# Reshaping a minibinder's interface with a DUF309 protein

The target is a DUF309 domain-containing protein from Sulfolobaceae.

Target sequence: MRKRHILLYPPTIEVKNLHKINIVDIRRCKYTEIDIIDDPQKVIKILGNPIKIINVNEEKESFPNLFFNCRFWEAHEVLEKIWITEMNEKRKKYLQALILLCASMIHYLKGHEKVSDDLLNKALSLISELPEDLLPLFYISLTLNS

Starting minibinder: MSEKAQKVLDKINEIISEIEKIVGPDSSIAKQAVESREIVMEKTSEENLETLFIFLPRLLKQLLKRIEAQ

Predicted structure:
């Protein structure tokens, strides 16, 4: 079974002819990120040398580090793994708000501004239901310290 | 800081000022808006500020819209 990789390219790269590659997602952020469960050499043969190759299975970045380095899709996945097993109702709601925040950024970067705004408003609505009435970014800072 | 990042920071400060005018600078909401700016500035490398600065003014603008709707 092939390992998951993310190849980083310049944001303007034209992505074509990847039809035989097992692609998880292609997203444009600071870079064009080509997310695959396949041999990265298949992408390199078509698109050339990437700026960086990330082996997702070997990387152990925390949510705050991913988020504040603009790796929103990976940050979203880290939160979902925690959210699935979280039993505390308040923490689960907070995690859901952070997941929506990451999804909002992902959609914004894809040009889906209305969807992004709706997701952001939903995240704020969930936060308003918490006793602390805290902004998501403040909670991200607390996670770094715990 | 780049000229583009500084312009976004100025916009962030303008939105925070509008929030403070509506709810008061001592309100929990206003204090959290200010802290959010500080967290982004502290935790984000300069290289990534422009990208993350797409996010913060949008978050604060949505917060302002919710405050104004009340």
């Amino acid at each position: 079974m092939r390992k998951r990789h993310i190849l980083l390219y310049p944001p303007t790269i034209e992505v074509k002819n990847l039809h035989k590659i097992n692609i998880v997602d292609i997203r444009r952020c600071k870079y064009t990120e080509i997310d695959i469960i396949d041999d990265p050499q298949k992408v390199i043969k078509i698109l050339g040398n990437p700026i960086k190759i990330i082996n997702v299975n070997e990387e152990k970045e925390s949510f705050p580090n991913l988020f504040f380095n603009c790796r929103f899709w990976e940050a979203h996945e880290v939160l979902e793994k925690i959210w699935i097993t979280e039993m505390n109702e308040k923490r689960k709601k907070y995690l859901q708000a952070l997941i929506l925040l990451c999804a909002s950024m992902i959609h914004y970067l894809k040009g889906h501004e209305k969807v992004s705004d709706d997701l952001l408003n939903k995240a704020l609505s969930l936060i308003s239901e918490l006793p602390e009435d805290l902004l998501p970014l403040f909670y991200i800072s607390l996670t770094l310290n715990s | 800081m780049s000229e583009k990042a500084q312009k976004v920071l100025d916009k962030i400060n303008e939105i925070i000022s509008e929030i403070e005018k509506i709810v008061g600078p001592d309100s929990s909401i206003a204090k959290q808006a200010v802290e959010s700016r500080e967290i982004v500035m502290e935790k984000t490398s300069e290289e990534n500020l422009e990208t993350l600065f797409i996010f913060l003014p949008r978050l604060l603008k949505q917060l302002l819209k919710r405050i104004e709707a009340q």

Every structure and outcome below is a computational prediction, and none comes from an assay.

## The Phe138 edge and the Lys30 corner

Step 1 makes the mutation Glu35Gln in the binder's helix 2, where the glutamate rests against the target's Phe138. The modelled interaction gets stronger, and this design becomes the template, the sequence on which further mutations are made.

Gln35 keeps the Phe138 contact. Elsewhere, the binder's Gln62 reaches target Leu124 and its Arg66 hydrogen bonds to target Ser128. A neutral amide probably sits more comfortably beside an aromatic ring than a carboxylate, which is costly to shield from water.

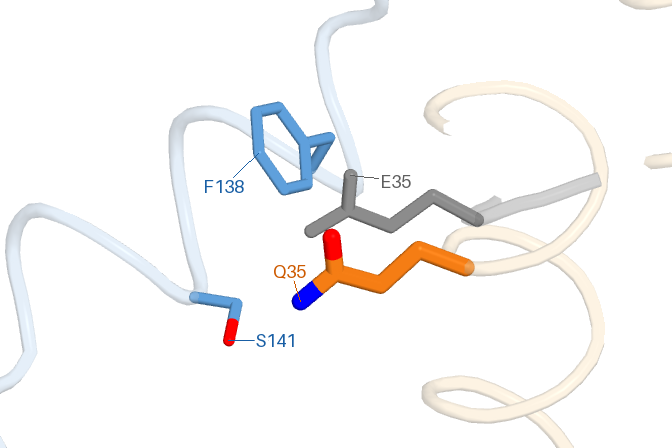
Glu35Gln beside the target's Phe138 and Ser141, with the old side chain in gray, the new one in orange and target residues in blue. Here and below, any dashes link polar atoms that lie close in one sampled model; a bond that most other predictions lack is treated as absent in the text.

Step 2 tries Thr51Lys in helix 3. The threonine touches the target's Cys70 and Leu109. The change is computed to be highly unfavorable, and it is dropped. No reliable bound arrangement emerges, so there are no new contacts to inspect. A long, positive side chain may be ill suited to a partly nonpolar corner that lies close to the target's own Lys30.

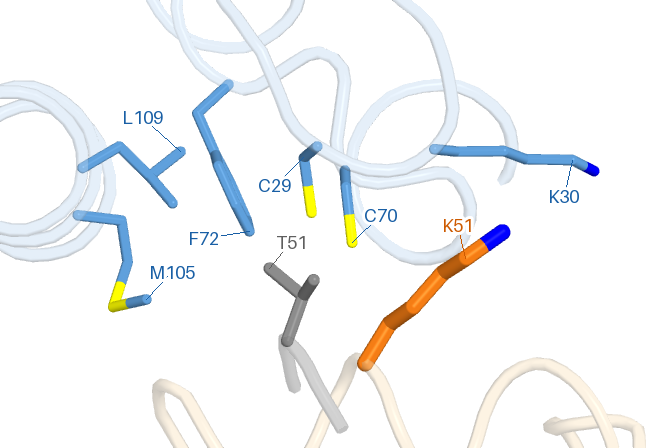
Thr51Lys with the target's Cys29, Lys30, Cys70, Phe72, Met105 and Leu109.

In step 3, Glu47Tyr replaces a helix 3 residue that forms a salt bridge with the target's Lys30. The modelled interaction weakens, so Glu47 stays.

The tyrosine lies against target Phe68 instead. Although the binder's Arg66 gains contacts, its Ile39, Asn48 and Leu52 lose theirs with target Phe68, Cys70 and Phe67, respectively. The new ring apparently cannot make up for the missing charge pair and the loosened packing around it.

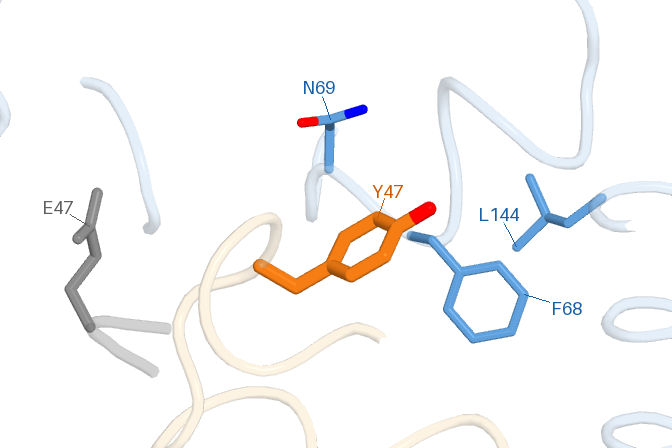
Glu47Tyr near the target's Phe68, Asn69 and Leu144, with the old binder superimposed on the new pose.

## The hydrophobic centre

Step 4 combines Lys43Met/Leu52Met. Lys43, in helix 2, leans on the target's Phe68, while Leu52, in helix 3, meets the target's Phe67 and Phe72. Together the mutations are computed to be favorable, and both enter the template.

Met43 retains Phe68, and Met52 touches Phe67, Phe68 and Cys70. Some packing shifts elsewhere, with the binder's Gln32, Gln35 and Leu63 losing contacts and its Ser28, Glu47 and Arg66 gaining them. Methionine is flexible and nonpolar, which plausibly lets it mould to this cluster of rings, but neither mutation can be credited separately.

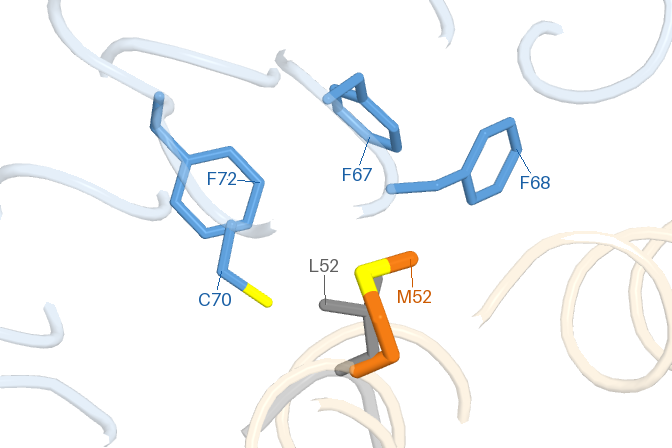
Leu52Met among the target's Phe67, Phe68, Cys70 and Phe72.

Step 5 introduces Phe55Leu in helix 3, where the ring sits against the target's Phe67 and Met105. The result is a stronger modelled interaction, and Leu55 is carried forward.

The leucine holds both partners and adds target Leu101. On helix 2, the binder's Gln32 and Gln35 now lie against target Phe138, and Gln32 recovers target Leu134. A smaller hydrophobic group may let both helices settle more closely, a reminder that fit can matter more than bulk.

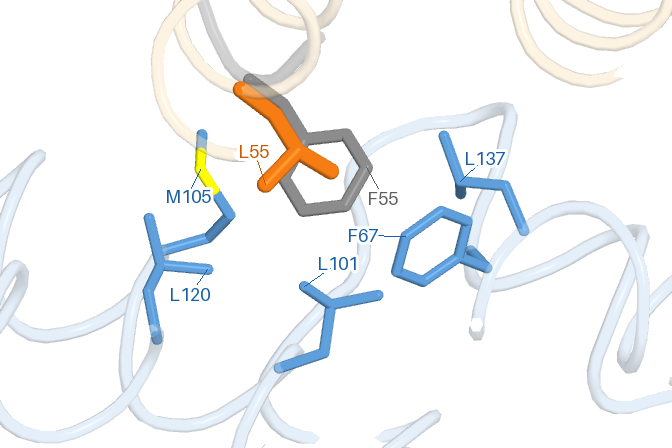
Phe55Leu with the target's Phe67, Leu101, Met105, Leu120 and Leu137.

## Around the Leu135 loop and the Leu124 helix

Step 6 pairs Gln32Leu/Arg66Gln. Gln32, in helix 2, hydrogen bonds to the backbone of the target's Leu135 and nestles against Leu134, Leu135 and Phe138. Arg66, late in helix 3, hydrogen bonds to the target's Asn121 and lies along Leu124 and Ser125. The modelled interaction becomes much weaker, and the template is unchanged.

Leu32 retains only its packing with Leu135, while Gln66 keeps Asn121 and Leu124 but misses Ser125. The binder's Gln62 also loses hydrogen bonds to the target backbone. Leucine's inability to hydrogen bond through its side chain is a likely cost, though this pair cannot establish which mutation matters more.

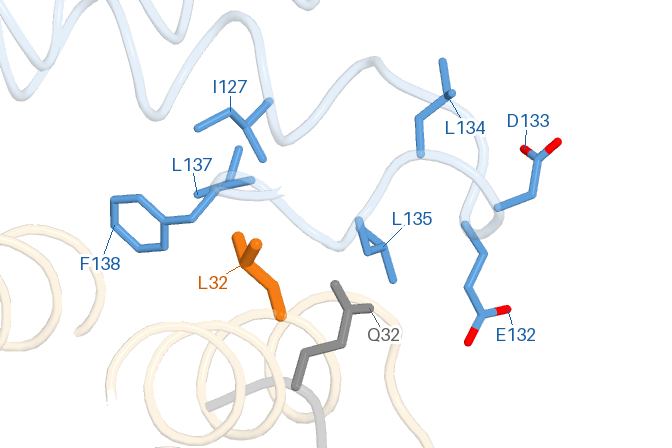
Gln32Leu with the target's Ile127, Glu132, Asp133, Leu134, Leu135, Leu137 and Phe138.

Step 7 tests Ala33Lys/Arg66Gly. Ala33, in helix 2, only grazes the target's Leu135, and Arg66 again starts out against target Asn121, Leu124 and Ser125. This combination is computed to be strongly unfavorable and is discarded.

The prediction cannot place the binder with confidence. Lysine may crowd a charge against the target's leucine, while glycine removes all side-chain contacts and tends to destabilize helices. Either or both could be responsible.

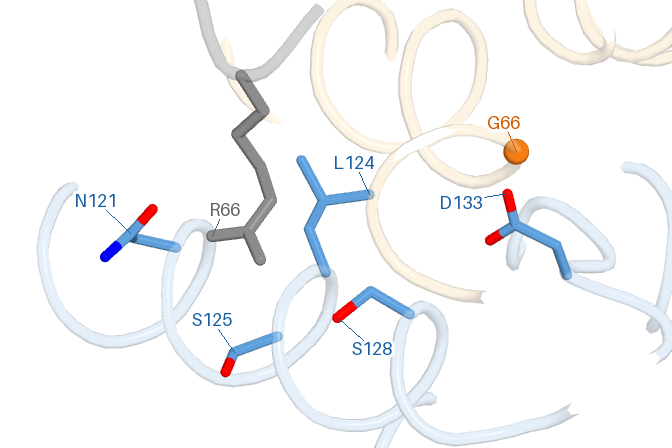
Arg66Gly near the target's Asn121, Leu124, Ser125, Ser128 and Asp133, with the variant superimposed on the earlier design's pose.

Step 8 returns to the binder residue beside target Phe138 with Gln35Trp. The modelled interaction is essentially unchanged, and the template keeps its glutamine.

Tryptophan also touches Phe138 but finds no further partner, and the binder's Gln62 loses its contacts with target Leu120 and Asn121. Since two very different neutral residues perform alike here, the gain in step 1 probably owes more to removing a charge than to a precise shape.

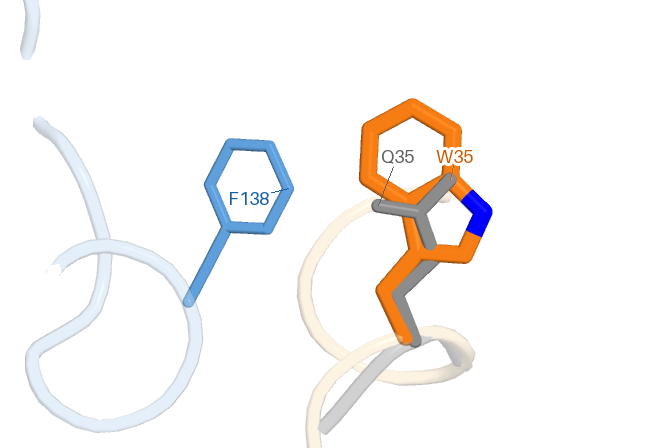
Gln35Trp next to the target's Phe138.

In step 9 the mutation is Ser36Arg, at a helix 2 position that sits against the target's Leu137. The modelled interaction weakens sharply, so the serine remains.

Arg36 meets target Phe138 in place of Leu137. The binder's Gln32 and Gln35 both lose Phe138, and Gln32 loses Leu134 as well. The likely explanation is that a large, charged residue cannot fit the serine's snug, nonpolar surroundings and displaces its neighbours.

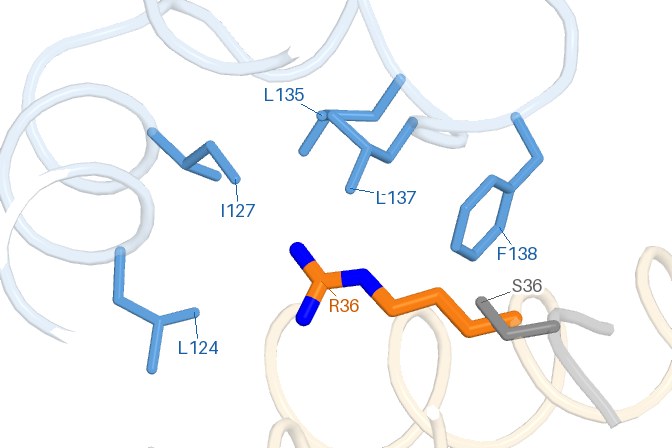
Ser36Arg with the target's Leu124, Ile127, Leu135, Leu137 and Phe138.

## The Cys70 corner and the face of helix 2

Step 10 makes Thr51His. In the current template, this threonine contacts the target's Cys29, Cys70 and Phe72. The substitution is computed to be favorable, and His51 joins the template.

Histidine keeps Cys29 and Cys70 and exchanges Phe72 for Lys30. Its flat, polar and usually neutral ring may cover these target loops without the charge that lysine brings in step 2. The gain comes even though the binder's Gln62 loses its hydrogen bonds to the backbone of target Asp117 and Asn121, suggesting that those bonds are dispensable.

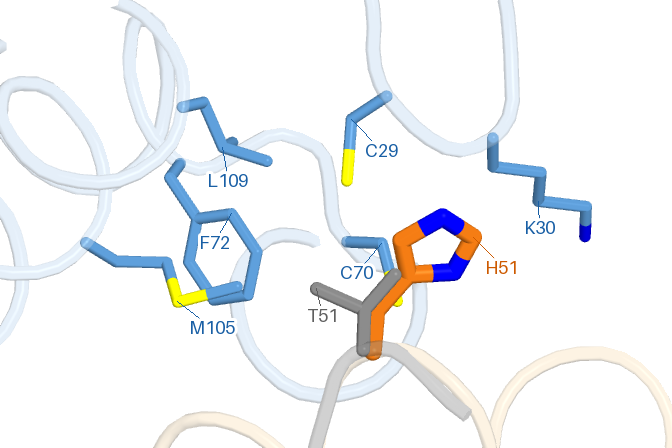
Thr51His with the target's Cys29, Lys30, Cys70, Phe72, Met105 and Leu109.

Step 11 applies Gln32Leu alone. The glutamine now hydrogen bonds to the backbone of target Asp133 and Leu135, besides resting on Leu134, Leu135 and Phe138. A far weaker modelled interaction follows, and Gln32 is retained.

Leu32 merely brushes target Ile127 and Leu135, and the binder's Asn48 loses its contact with target Cys70. This mutation is therefore enough for a large predicted loss, and it could account for step 6. The target loop is rich in leucine, yet its exposed backbone seems to need a polar partner.

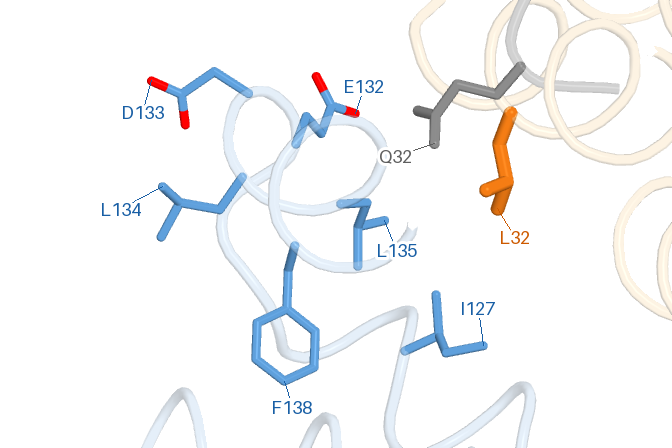
Gln32Leu with the target's Ile127, Glu132, Asp133, Leu134, Leu135 and Phe138.

Step 12 examines Val40Lys in helix 2, where valine makes only glancing contact with the target's Phe68 and Leu137. The computed effect is very unfavorable, and the mutation is set aside.

No dependable pose is found for the complex. Lysine here would presumably push a charge into the hydrophobic centre or disturb the binder's own packing. Light contact with the target does not mean that a position is free to change.

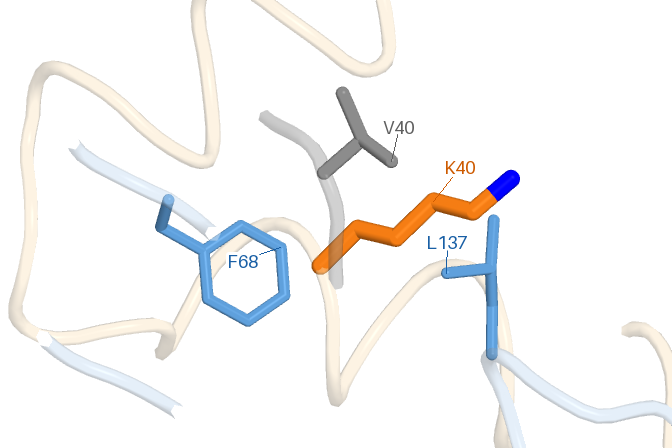
Val40Lys near the target's Phe68 and Leu137, with the variant superimposed on the earlier design's pose.

## Along helix 3 and across to Ser141

Step 13 joins His51Ile/Gln62Glu, both in helix 3. His51 covers the target's Cys29, Lys30 and Cys70, and Gln62 touches the target's Leu120. The modelled interaction gets weaker, and neither mutation is kept.

Ile51 holds Cys70 but turns to Phe72 and Leu109, while Glu62 shifts to Leu124. The binder's Arg58 also loses target Tyr108, and its Arg66 loses target Ser125. The cost may come from uncovering the Lys30 loop, from placing a carboxylate beside a leucine, or from both.

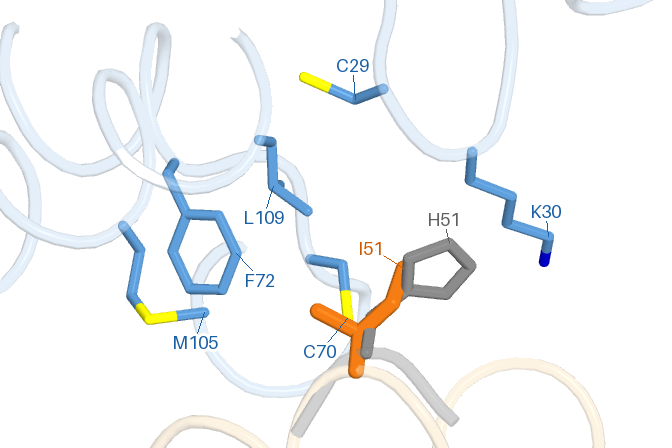
His51Ile with the target's Cys29, Lys30, Cys70, Phe72, Met105 and Leu109.

Step 14 changes the same helix with Leu59Met/Arg66Ile. Leu59 sits among the target's Leu101, Leu124 and Leu137, and Arg66 has its hydrogen bond to target Asn121 and its packing on Leu124 and Ser125. The pair is computed to be markedly unfavorable, leaving the template as it is.

Met59 leaves that leucine cluster for Leu120, and Ile66 keeps only Leu124. Branched leucine may fill the pocket better than methionine, and isoleucine cannot supply arginine's hydrogen bond, but the two effects are not separated.

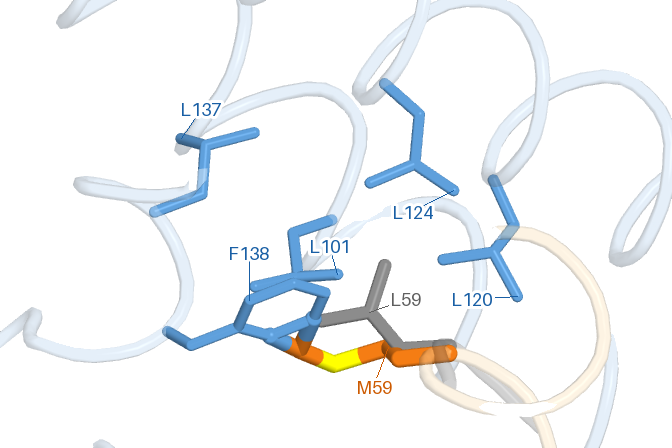
Leu59Met with the target's Leu101, Leu120, Leu124, Leu137 and Phe138.

Step 15 brings Asn48Ser/Arg58Lys to helix 3. Asn48 hydrogen bonds to the target's Lys30 and Asn69 and fits against Lys30 and Cys70. Arg58 lies on the target's Tyr108 and Leu120, hydrogen bonds to Ser116 and forms a salt bridge with Asp117. The modelled interaction is greatly weakened, so both original residues stay.

Ser48 preserves only the hydrogen bond to Lys30, and the binder's Glu47 loses its salt bridge to that lysine. Lys58 keeps the packing and pairs with both Glu113 and Asp117, but gives up Ser116. With the blame undivided, the inference is that even conservative swaps can unravel a polar network, and an added salt bridge need not compensate.

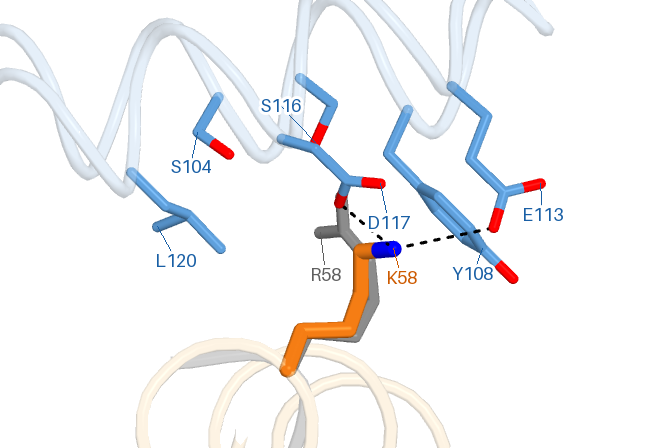
Arg58Lys with the target's Ser104, Tyr108, Glu113, Ser116, Asp117 and Leu120.

Step 16 tries Ile39Leu in helix 2, where isoleucine touches the target's Ser141. The computed effect is about neutral, and the template keeps Ile39. Leucine retains Ser141 and also reaches target Phe68 and Ile140. The contacts do not explain why this wider reach brings no clear benefit.

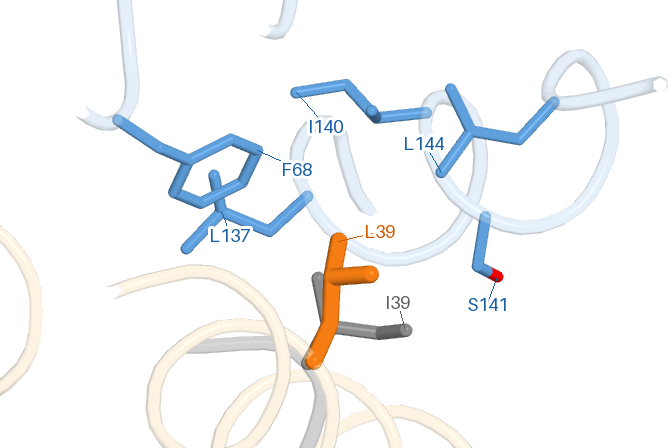
Ile39Leu with the target's Phe68, Leu137, Ile140, Ser141 and Leu144.

## The assembled interface

The best design is the template from step 10, carrying Glu35Gln/Lys43Met/Thr51His/Leu52Met/Phe55Leu. Its modelled interaction is far stronger than that of the starting design, and its interface is predicted with confidence.

Final sequence: MSEKAQKVLDKINEIISEIEKIVGPDSSIAKQAVQSREIVMEMTSEENLEHMFILLPRLLKQLLKRIEAQ

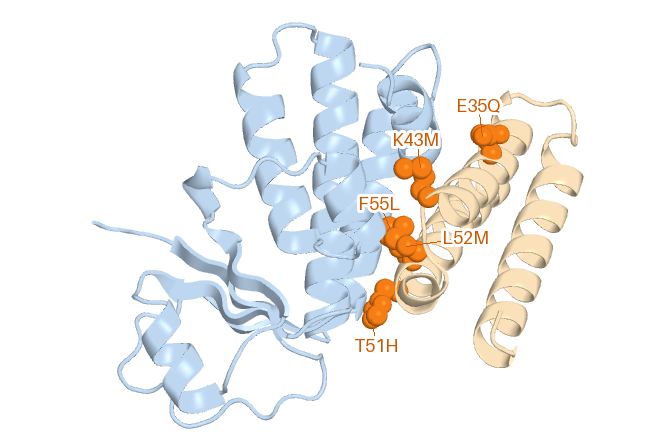
The final complex, with the target in pale blue, the binder in pale orange and side chains that differ from the start as orange spheres.

## What this target wants from a binder

The predictions favor a nonpolar centre that fits closely. The binder's Met43 and Met52, adopted together, cover the target's Phe67, Phe68 and Phe72. Leucine is preferred to phenylalanine at binder position 55, and the binder's Leu59 fills the space among target Leu101, Leu124 and Leu137.

Around that centre, they favor polar anchors. The clearest is the binder's Gln32, bonded to the backbone of target Asp133 and Leu135. At the target's Lys30 corner, the binder's Glu47 supplies a countercharge and His51 a compact polar ring. The binder's Asn48, Arg58 and Arg66 also appear worth keeping for their hydrogen bonds, although each is changed only alongside another mutation.

Binder position 35 accepts small or large neutral side chains, and position 39 takes isoleucine or leucine. The predictions disfavor long, positive residues at binder positions 36, 40 and 51, and they disfavor trading the polar contacts of Gln32 or Glu47 for hydrophobic packing.